# Nanobody design against a C-type lectin domain-containing protein

The target, a C-type lectin domain-containing protein: ELLLHLAVLRLNKMITESGGKIFTSNGKYADFDATVEKCQEAGGSIATPRSPGENDAILHFVKTHNTYAYLGIKQSLIPGKFQFLNGAQLSYTNWYSNEPAGKGEEECVEMYTDGTWNDKRCNKNHLIVCQF

The starting nanobody binder, numbered sequentially rather than by an antibody scheme: EVQLQESGGGLVQAGGSLRLSCAASGRTISNYEMGWFRQAPGKEREFVAEIILNGIFAYYADSVKGRFTISRDNAKNTVYLQMNSLKPEDTAVYYCAALDRRGREYSYWGQGTQVTVSS

Predicted complex (target, then binder):
Amino acid sequence: ELLLHLAVLRLNKMITESGGKIFTSNGKYADFDATVEKCQEAGGSIATPRSPGENDAILHFVKTHNTYAYLGIKQSLIPGKFQFLNGAQLSYTNWYSNEPAGKGEEECVEMYTDGTWNDKRCNKNHLIVCQF
Amino acid sequence: EVQLQESGGGLVQAGGSLRLSCAASGRTISNYEMGWFRQAPGKEREFVAEIILNGIFAYYADSVKGRFTISRDNAKNTVYLQMNSLKPEDTAVYYCAALDRRGREYSYWGQGTQVTVSS
């Protein structure tokens, strides 16, 4: 029964997978803090791409909803320098040309509909995408 | 590269309604956040409303919340501003604008349409 449920979810494109991670969206929108919280309440965490494959898996939801999603990446103590939420240095990036460009005022990171990243203020309403 | 043209302005009595349209050309607006701004004589241009790519969320200045509604029709390449319960202080030239992804500011502007609300 569990394997059948996963097969239906995959067939209907309700989840995407990369390297053992599963990504999904509940179709709802929230600011950054609420997104982190809601993903944690579901037993996962905010979508955090660590490879091109993971980036593409998240992009599925951003493209199909034609909107943005916050990623699990924030500005460090150094303005303009970004890190994963756990504090680790970014091992993979997919910044849009000349991004980040928020000049220290945009502490959060969004994925745009082409899969590239911009820095952005944390208080916008973006599609919730979680990973498991 | 995107050209914007507003229409629908005019003279209306206080308490009335107007619907502004912003027709875009040159490029589709489906990948642009779109906004409305206004400028009254002798004042700086001020934000009125903004709508995200797919139209599900909009943001409004406090002065217009509950009275104005921004919407978009990406298939018609058009943005709208429905203005209800108009007040004399809403009198201004209204501008449609598109947010350039690379900037952090609206980079494409229409020429504006005059809205005049009489007492």

All structures and binding effects here are computed predictions, and none is an experimental finding.

## CDR2 and the CDR3 arginines

What does the model expect L53D/I56R/R101Y in the binder to do to binding?

Result: It predicts severely impaired binding. In the starting design, L53 in CDR2 rests against the target's N66, T67 and Y68, and I56 against its Y29. R101 in CDR3 lies along the target's Y96 and Y112, forms a salt bridge with D114, and hydrogen-bonds to T116 and N118. The replacements add charge at hydrophobic contacts and remove it from the salt bridge. Any could be responsible, since the variant cannot be placed reliably.

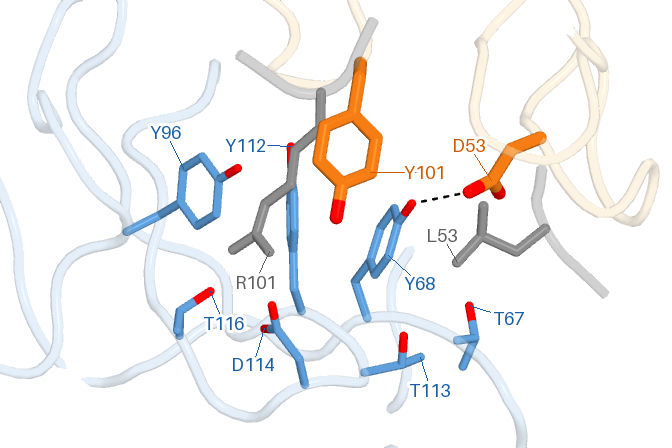
R101Y and L53D near the target's Y68, Y96, Y112 and D114, with old side chains gray, new ones orange and target residues blue. Dashes in these pictures mark polar contacts in a single prediction; some don't hold up in repeat predictions, and the text doesn't count them.

Is predicted binding better after I52M/F57V/R102P, or not?

Result: Better, by a wide margin. The binder's position 52 trades a faint contact with the target's T67 for one with Y68. V57 keeps phenylalanine's contacts with the target's Y29 and N125, while P102 gives up arginine's contact with Y96. The binder's Y59 newly meets the target's K124. These shifts hardly explain the gain, though proline may stiffen CDR3 helpfully. All three replacements carry forward into the running best.

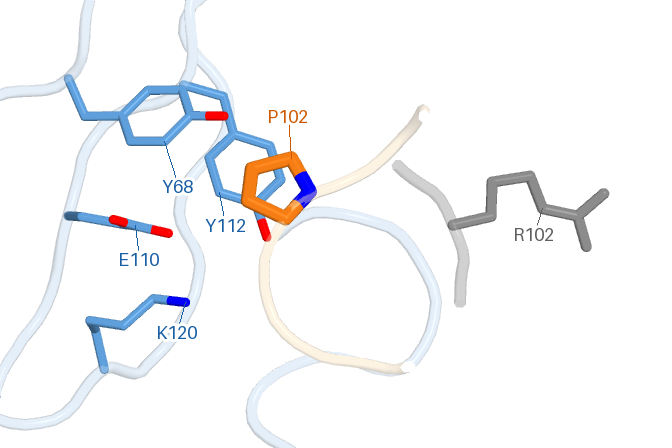
R102P near the target's Y68, E110, Y112 and K120, with the old binder laid onto the new pose.

Is E50S/L53W likely to make the binder stickier toward the target?

Result: No, likely far less sticky. In CDR2 of the running best, E50 only grazes the target's K124, while L53 sits against N66 and Y68. Serine removes a charge near that lysine, and tryptophan may be too bulky for leucine's place. No dependable pose emerges to tell these explanations apart.

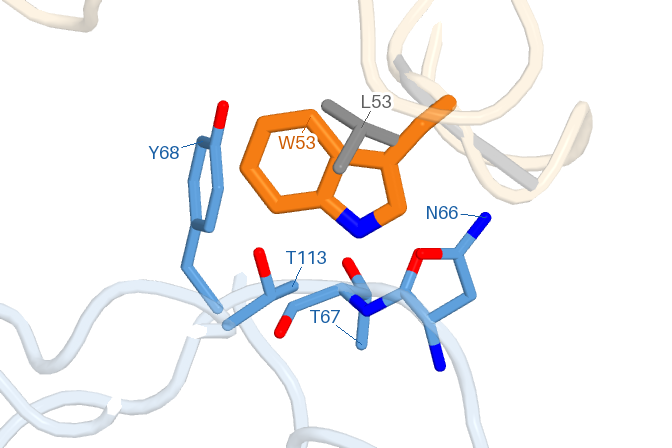
L53W near the target's N66, T67 and Y68, with the variant laid onto the earlier design's pose.

Is N31D/R101Q worth synthesizing if the goal is tighter binding?

Result: No, it is predicted to bind much worse. The binder's N31 in CDR1 merely brushes the target's N66, whereas R101 is well connected. Glutamine can donate hydrogen bonds but cannot form a salt bridge with the target's D114. That makes R101Q the likelier culprit, although the pose is uncertain and N31D's added charge could contribute.

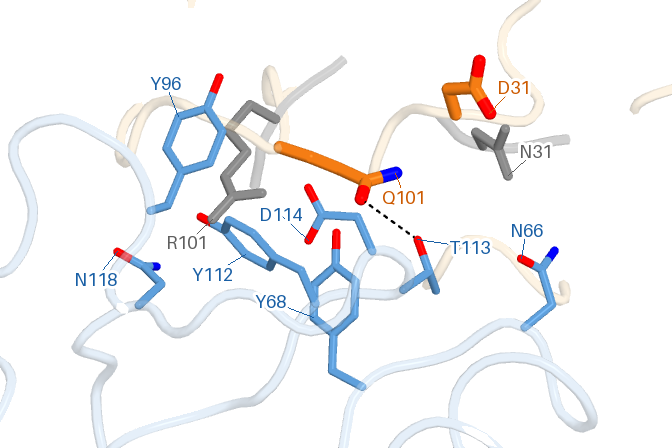
R101Q and N31D near the target's N66, Y96, Y112 and D114.

## Around the target's Y29 and Y68

Does E33F/L53F/I56F improve predicted binding to the target?

Result: No, it makes it much worse. The binder's E33 in CDR1 touches and hydrogen-bonds to the target's Y68, and phenylalanine cannot supply that bond. Rings at 53 and 56 might seem good partners for the target's Y68 and Y29, but they need more room than leucine and isoleucine. Without a trustworthy pose, crowding remains a guess.

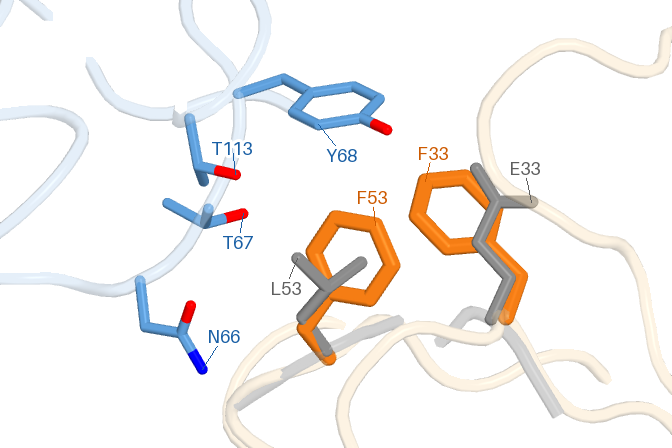
L53F and E33F near the target's N66, T67 and Y68.

What is N54S/I56R/V57F expected to do to binding?

Result: It is expected to weaken binding greatly, and the model settles on no pose. The binder's N54 hydrogen-bonds to the target's Y29 and the backbone of H65, and leans on N66. Serine is probably too short to do all this. Meanwhile, R56 and F57 put a charge and extra bulk beside the target's Y29.

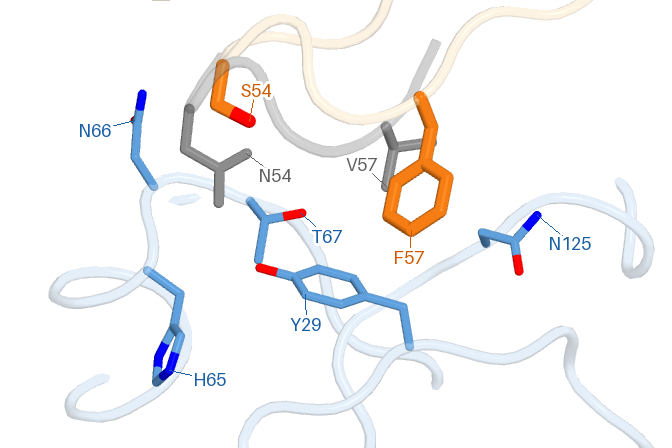
N54S and V57F near the target's Y29, H65, N66 and N125.

Is binding predicted to be better after M52D/I56G/V57F, or not?

Result: Not better, but far worse, with no reliable placement. Aspartate brings charge to a binder position near the target's Y68, and glycine removes the side chain that rests on Y29. Phenylalanine at 57 is accommodated in the starting design, so the other two replacements are more suspect, though neither is tested alone.

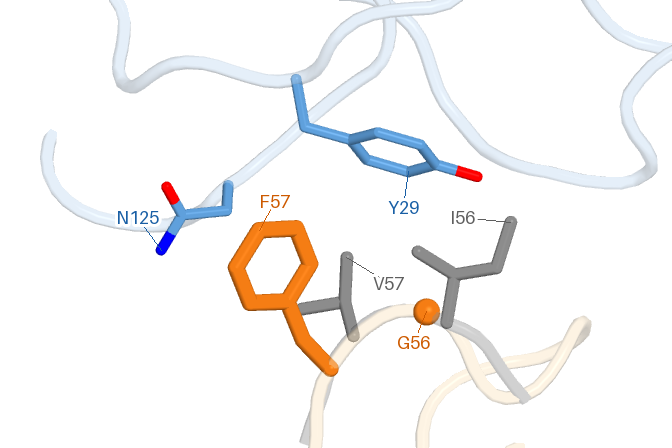
V57F and I56G near the target's Y29 and N125.

## The CDR3 loop

Is R101M/P102L/G103T likely to make the binder stickier?

Result: No, likely much less sticky. Methionine could still lie against the target's Y96 and Y112, but lacks arginine's charged tip for D114 and T116. The binder's P102 and G103 have no lasting contacts here, yet proline and glycine have unusual backbone preferences, so replacing them may reshape the loop. The resulting pose is too uncertain to check.

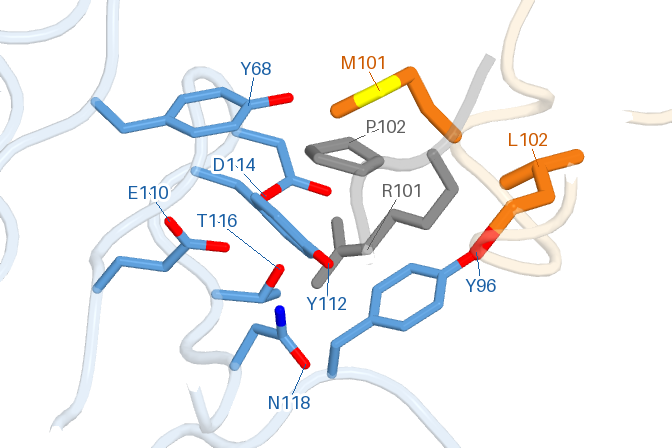
R101M and P102L near the target's Y96, Y112, D114 and T116.

Is G103D/R104S worth making in pursuit of tighter binding?

Result: No, the prediction is much weaker binding. The binder's R104 forms salt bridges with the target's E99, E106 and D119 and touches A101. S104 holds none of these, and D103 only skims the target's K120. Leaving the acidic patch without a partner, while adding a negative charge nearby, plausibly explains the loss.

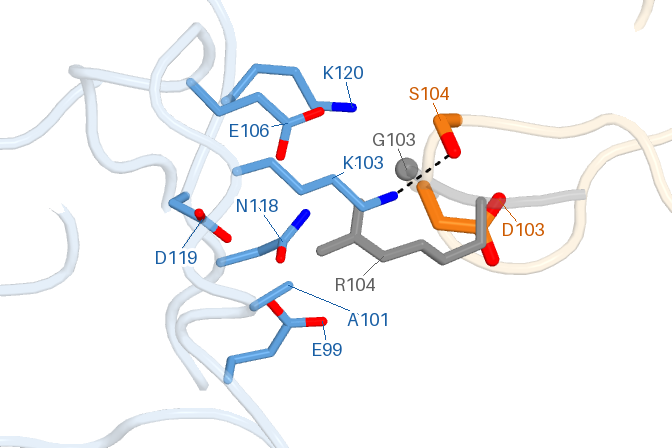
R104S and G103D near the target's E99, E106, D119 and K120.

## Across the three binding loops

Does N31Y/L53I/N54Y improve binding in the model?

Result: No, predicted binding falls sharply, and the binder's position becomes uncertain. Tyrosines at 31 and 54 put large rings where asparagines meet the target's N66. Y54 is unlikely to reproduce the hydrogen bonds to the target's Y29 and H65, and I53 moves a side-chain branch closer to the binder's backbone. Their effects cannot be separated.

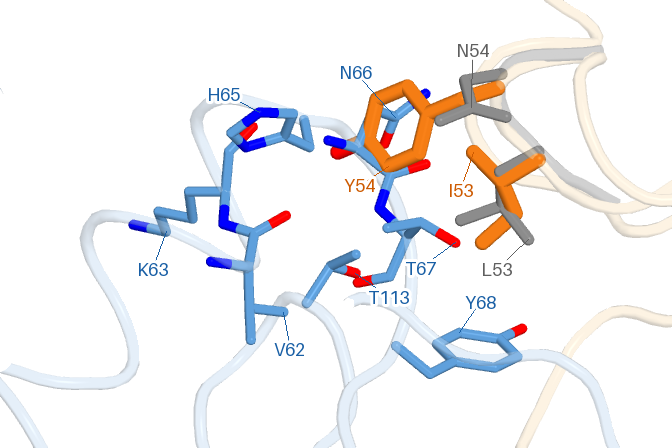
N54Y and L53I near the target's H65, N66 and Y68, with the variant laid onto the earlier design's pose.

What does E33D/V57P/R104H do to predicted binding?

Result: It enhances it. The shorter D33 keeps its hydrogen bond and contact with the target's Y68. P57 exchanges valine's contacts with the target's Y29 and N125 for a backbone hydrogen bond to N125. H104 replaces arginine's salt bridges with hydrogen bonds to the target's E99 and E106, while nestling against E99, A101 and D119. This patch apparently accepts a hydrogen-bonding ring in place of arginine.

Elsewhere, the binder's E50 gains a salt bridge with the target's K124, and M52 settles against Y29 and Y68. The binder's S30 loses its backbone hydrogen bond to N66, and Y59 loses its hold on K124 and N125. No single replacement can be credited, and all three join the running best.

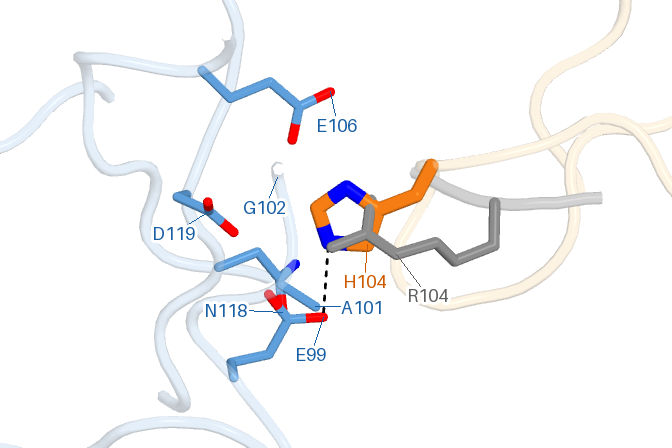
R104H near the target's E99, A101, E106 and D119.

Is modelled binding better after L53V/P57F/A58K, or not?

Result: It is far worse, with no convincing pose. The binder's P57 and A58 both hydrogen-bond to the target's N125 through their backbones. Larger side chains need not break such bonds, but losing proline may loosen this stretch of CDR2. Valine at 53 also has less reach toward the target's N66.

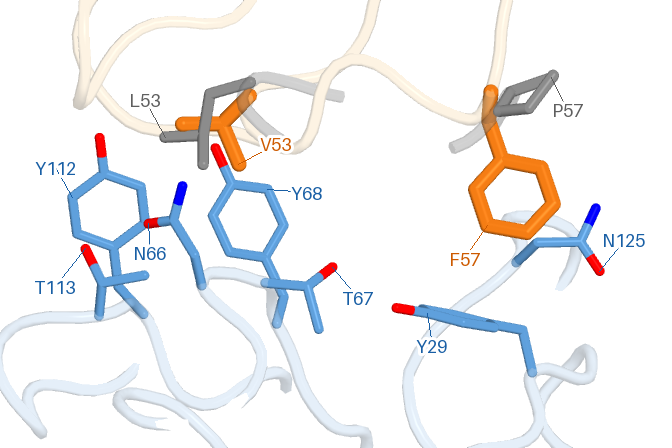
L53V and P57F near the target's Y29, N66 and N125.

Is L53I/I56F/R101L likely to make the binder stickier?

Result: No, likely far less sticky. I53 still meets the target's N66, and F56 still meets Y29. L101, however, keeps only the target's Y112, losing Y96, the salt bridge with D114 and the hydrogen bond to T116. This points toward R101L, without clearing the other replacements.

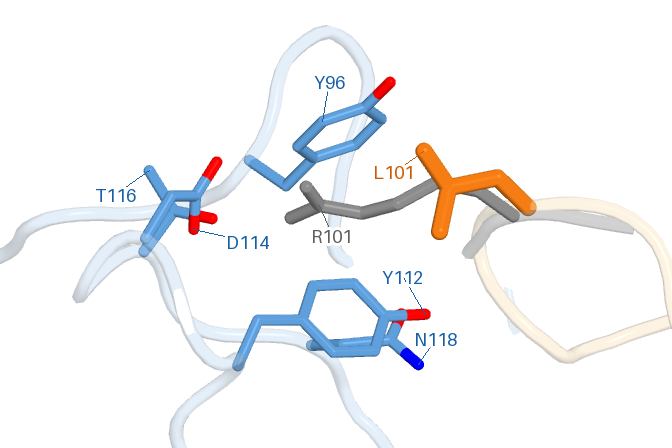
R101L near the target's Y96, Y112, D114 and T116.

Is N54Q/P57V/L99F worth synthesizing for tighter binding?

Result: No, it is expected to bind much worse. Q54 keeps the amide, but its extra length may misalign the bonds to the target's Y29 and H65. Valine at 57 works in an earlier running best, though it lacks proline's rigidity. F99 enlarges a CDR3 residue that scarcely reaches the target's K120. With the pose unresolved, the cause stays open.

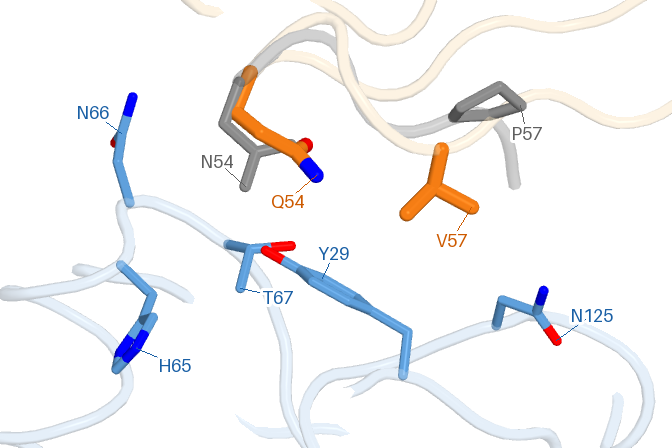
N54Q and P57V near the target's Y29, H65 and N125.

## The flanks of CDR2 and CDR3

Does Y59L/S107D improve predicted binding?

Result: Yes, it does. L59 in CDR2 rests against the target's N123, as tyrosine does before it, and position 107 in CDR3 has no persistent target contact as either serine or aspartate. The contacts do not explain the improvement. Both replacements enter the running best.

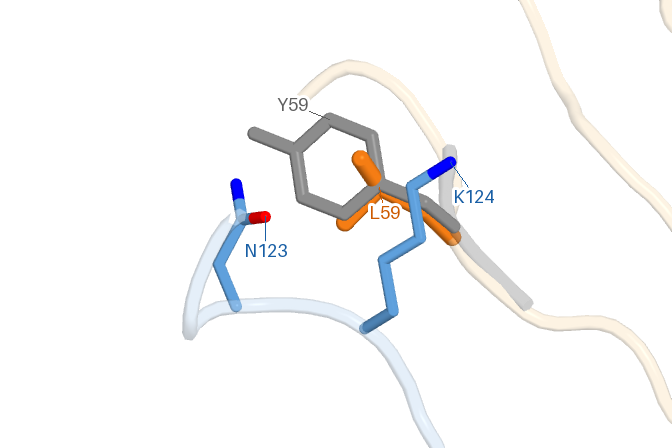
Y59L near the target's N123 and K124.

What effect is I56K/R101K/G103S predicted to have on binding?

Result: It is predicted to impair binding greatly, leaving no credible pose. K56 puts a charge by the target's Y29. K101 keeps a positive charge but lacks arginine's flat, branched tip. The binder's G103 now makes a backbone hydrogen bond to the target's K120, which serine could disturb by changing the loop's shape.

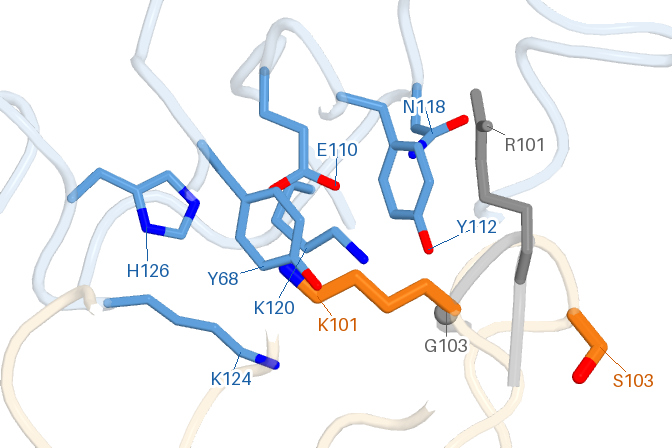
R101K and G103S near the target's Y112, N118 and K120, with the variant laid onto the earlier design's pose.

Is predicted binding better after L53I/A58G/R101K, or not?

Result: No, it is much worse. I53 retains the target's N66 and Y68, G58 retains the backbone bond to N125, and H104 even gains a hydrogen bond to N118. K101 touches only the target's Y112, giving up Y96, D114, T116 and N118. Positive charge alone seems insufficient here, although the other replacements may also cost something.

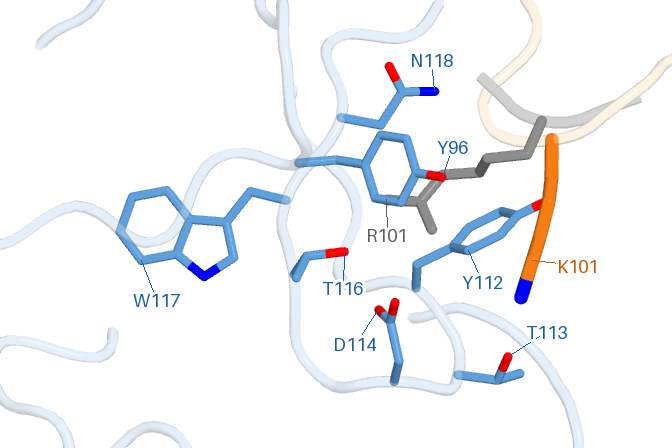
R101K near the target's Y96, Y112, D114, T116 and N118.

Is I56K/L59Y/E105D likely to make the binder stickier?

Result: No, likely much less sticky. K56 still lies against the target's Y29, but may pay a price for bringing charge to a hydrophobic contact. Y59 only brushes the target's N123 and K124, whereas leucine sits against N123. Position 105 in CDR3 makes no stable contact either way. These modest changes only partly account for so large a drop.

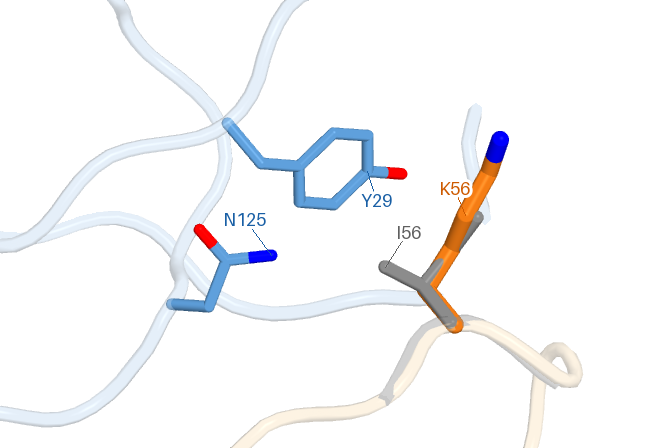
I56K near the target's Y29 and N125.

## What the target wants from a binder

The best design overall carries E33D/I52M/F57P/Y59L/R102P/R104H/S107D. It is predicted to bind far better than the start, with a confidently modelled interface.

Its sequence is: EVQLQESGGGLVQAGGSLRLSCAASGRTISNYDMGWFRQAPGKEREFVAEIMLNGIPALYADSVKGRFTISRDNAKNTVYLQMNSLKPEDTAVYYCAALDRPGHEYDYWGQGTQVTVSS

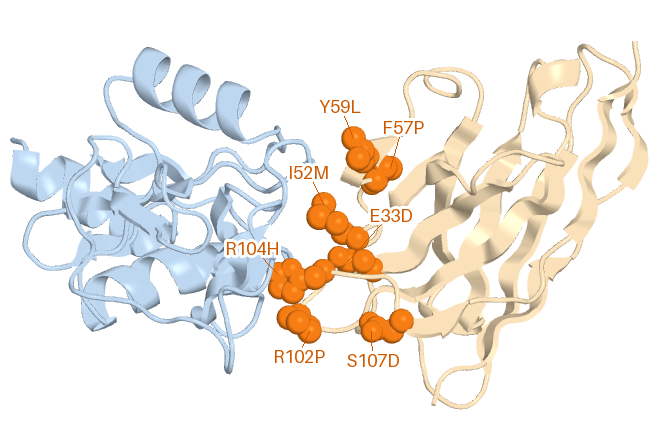
The final complex, with the target pale blue, the binder pale orange and side chains that differ from the start as orange spheres.

In CDR3, the predictions favor arginine at 101, spanning the target's Y96 and Y112 while bonding to D114, T116 and N118. Every design replacing it fares much worse, even with lysine. P102 rests against the target's Y96 and E99, and G103 offers its backbone to K120. Position 104 appears to need a hydrogen-bond donor that reaches the target's E99 and E106, with histidine in the best design.

In CDR2, the predictions favor medium-sized hydrophobic side chains, M52, L53 and I56, against the target's Y29, N66 and Y68, with N54 bonding to Y29 and the H65 backbone. P57 and A58 present their backbones to the target's N125, L59 meets N123, and E50 pairs with K124. In CDR1, an acidic residue at 33 supplies a hydrogen bond to the target's Y68.

The predictions argue against charge or aromatic bulk at binder positions 53 and 56, a resized side chain at 54, serine at 104 and any departure from R101. Because every design changes several residues at once, these preferences are inferences from combinations.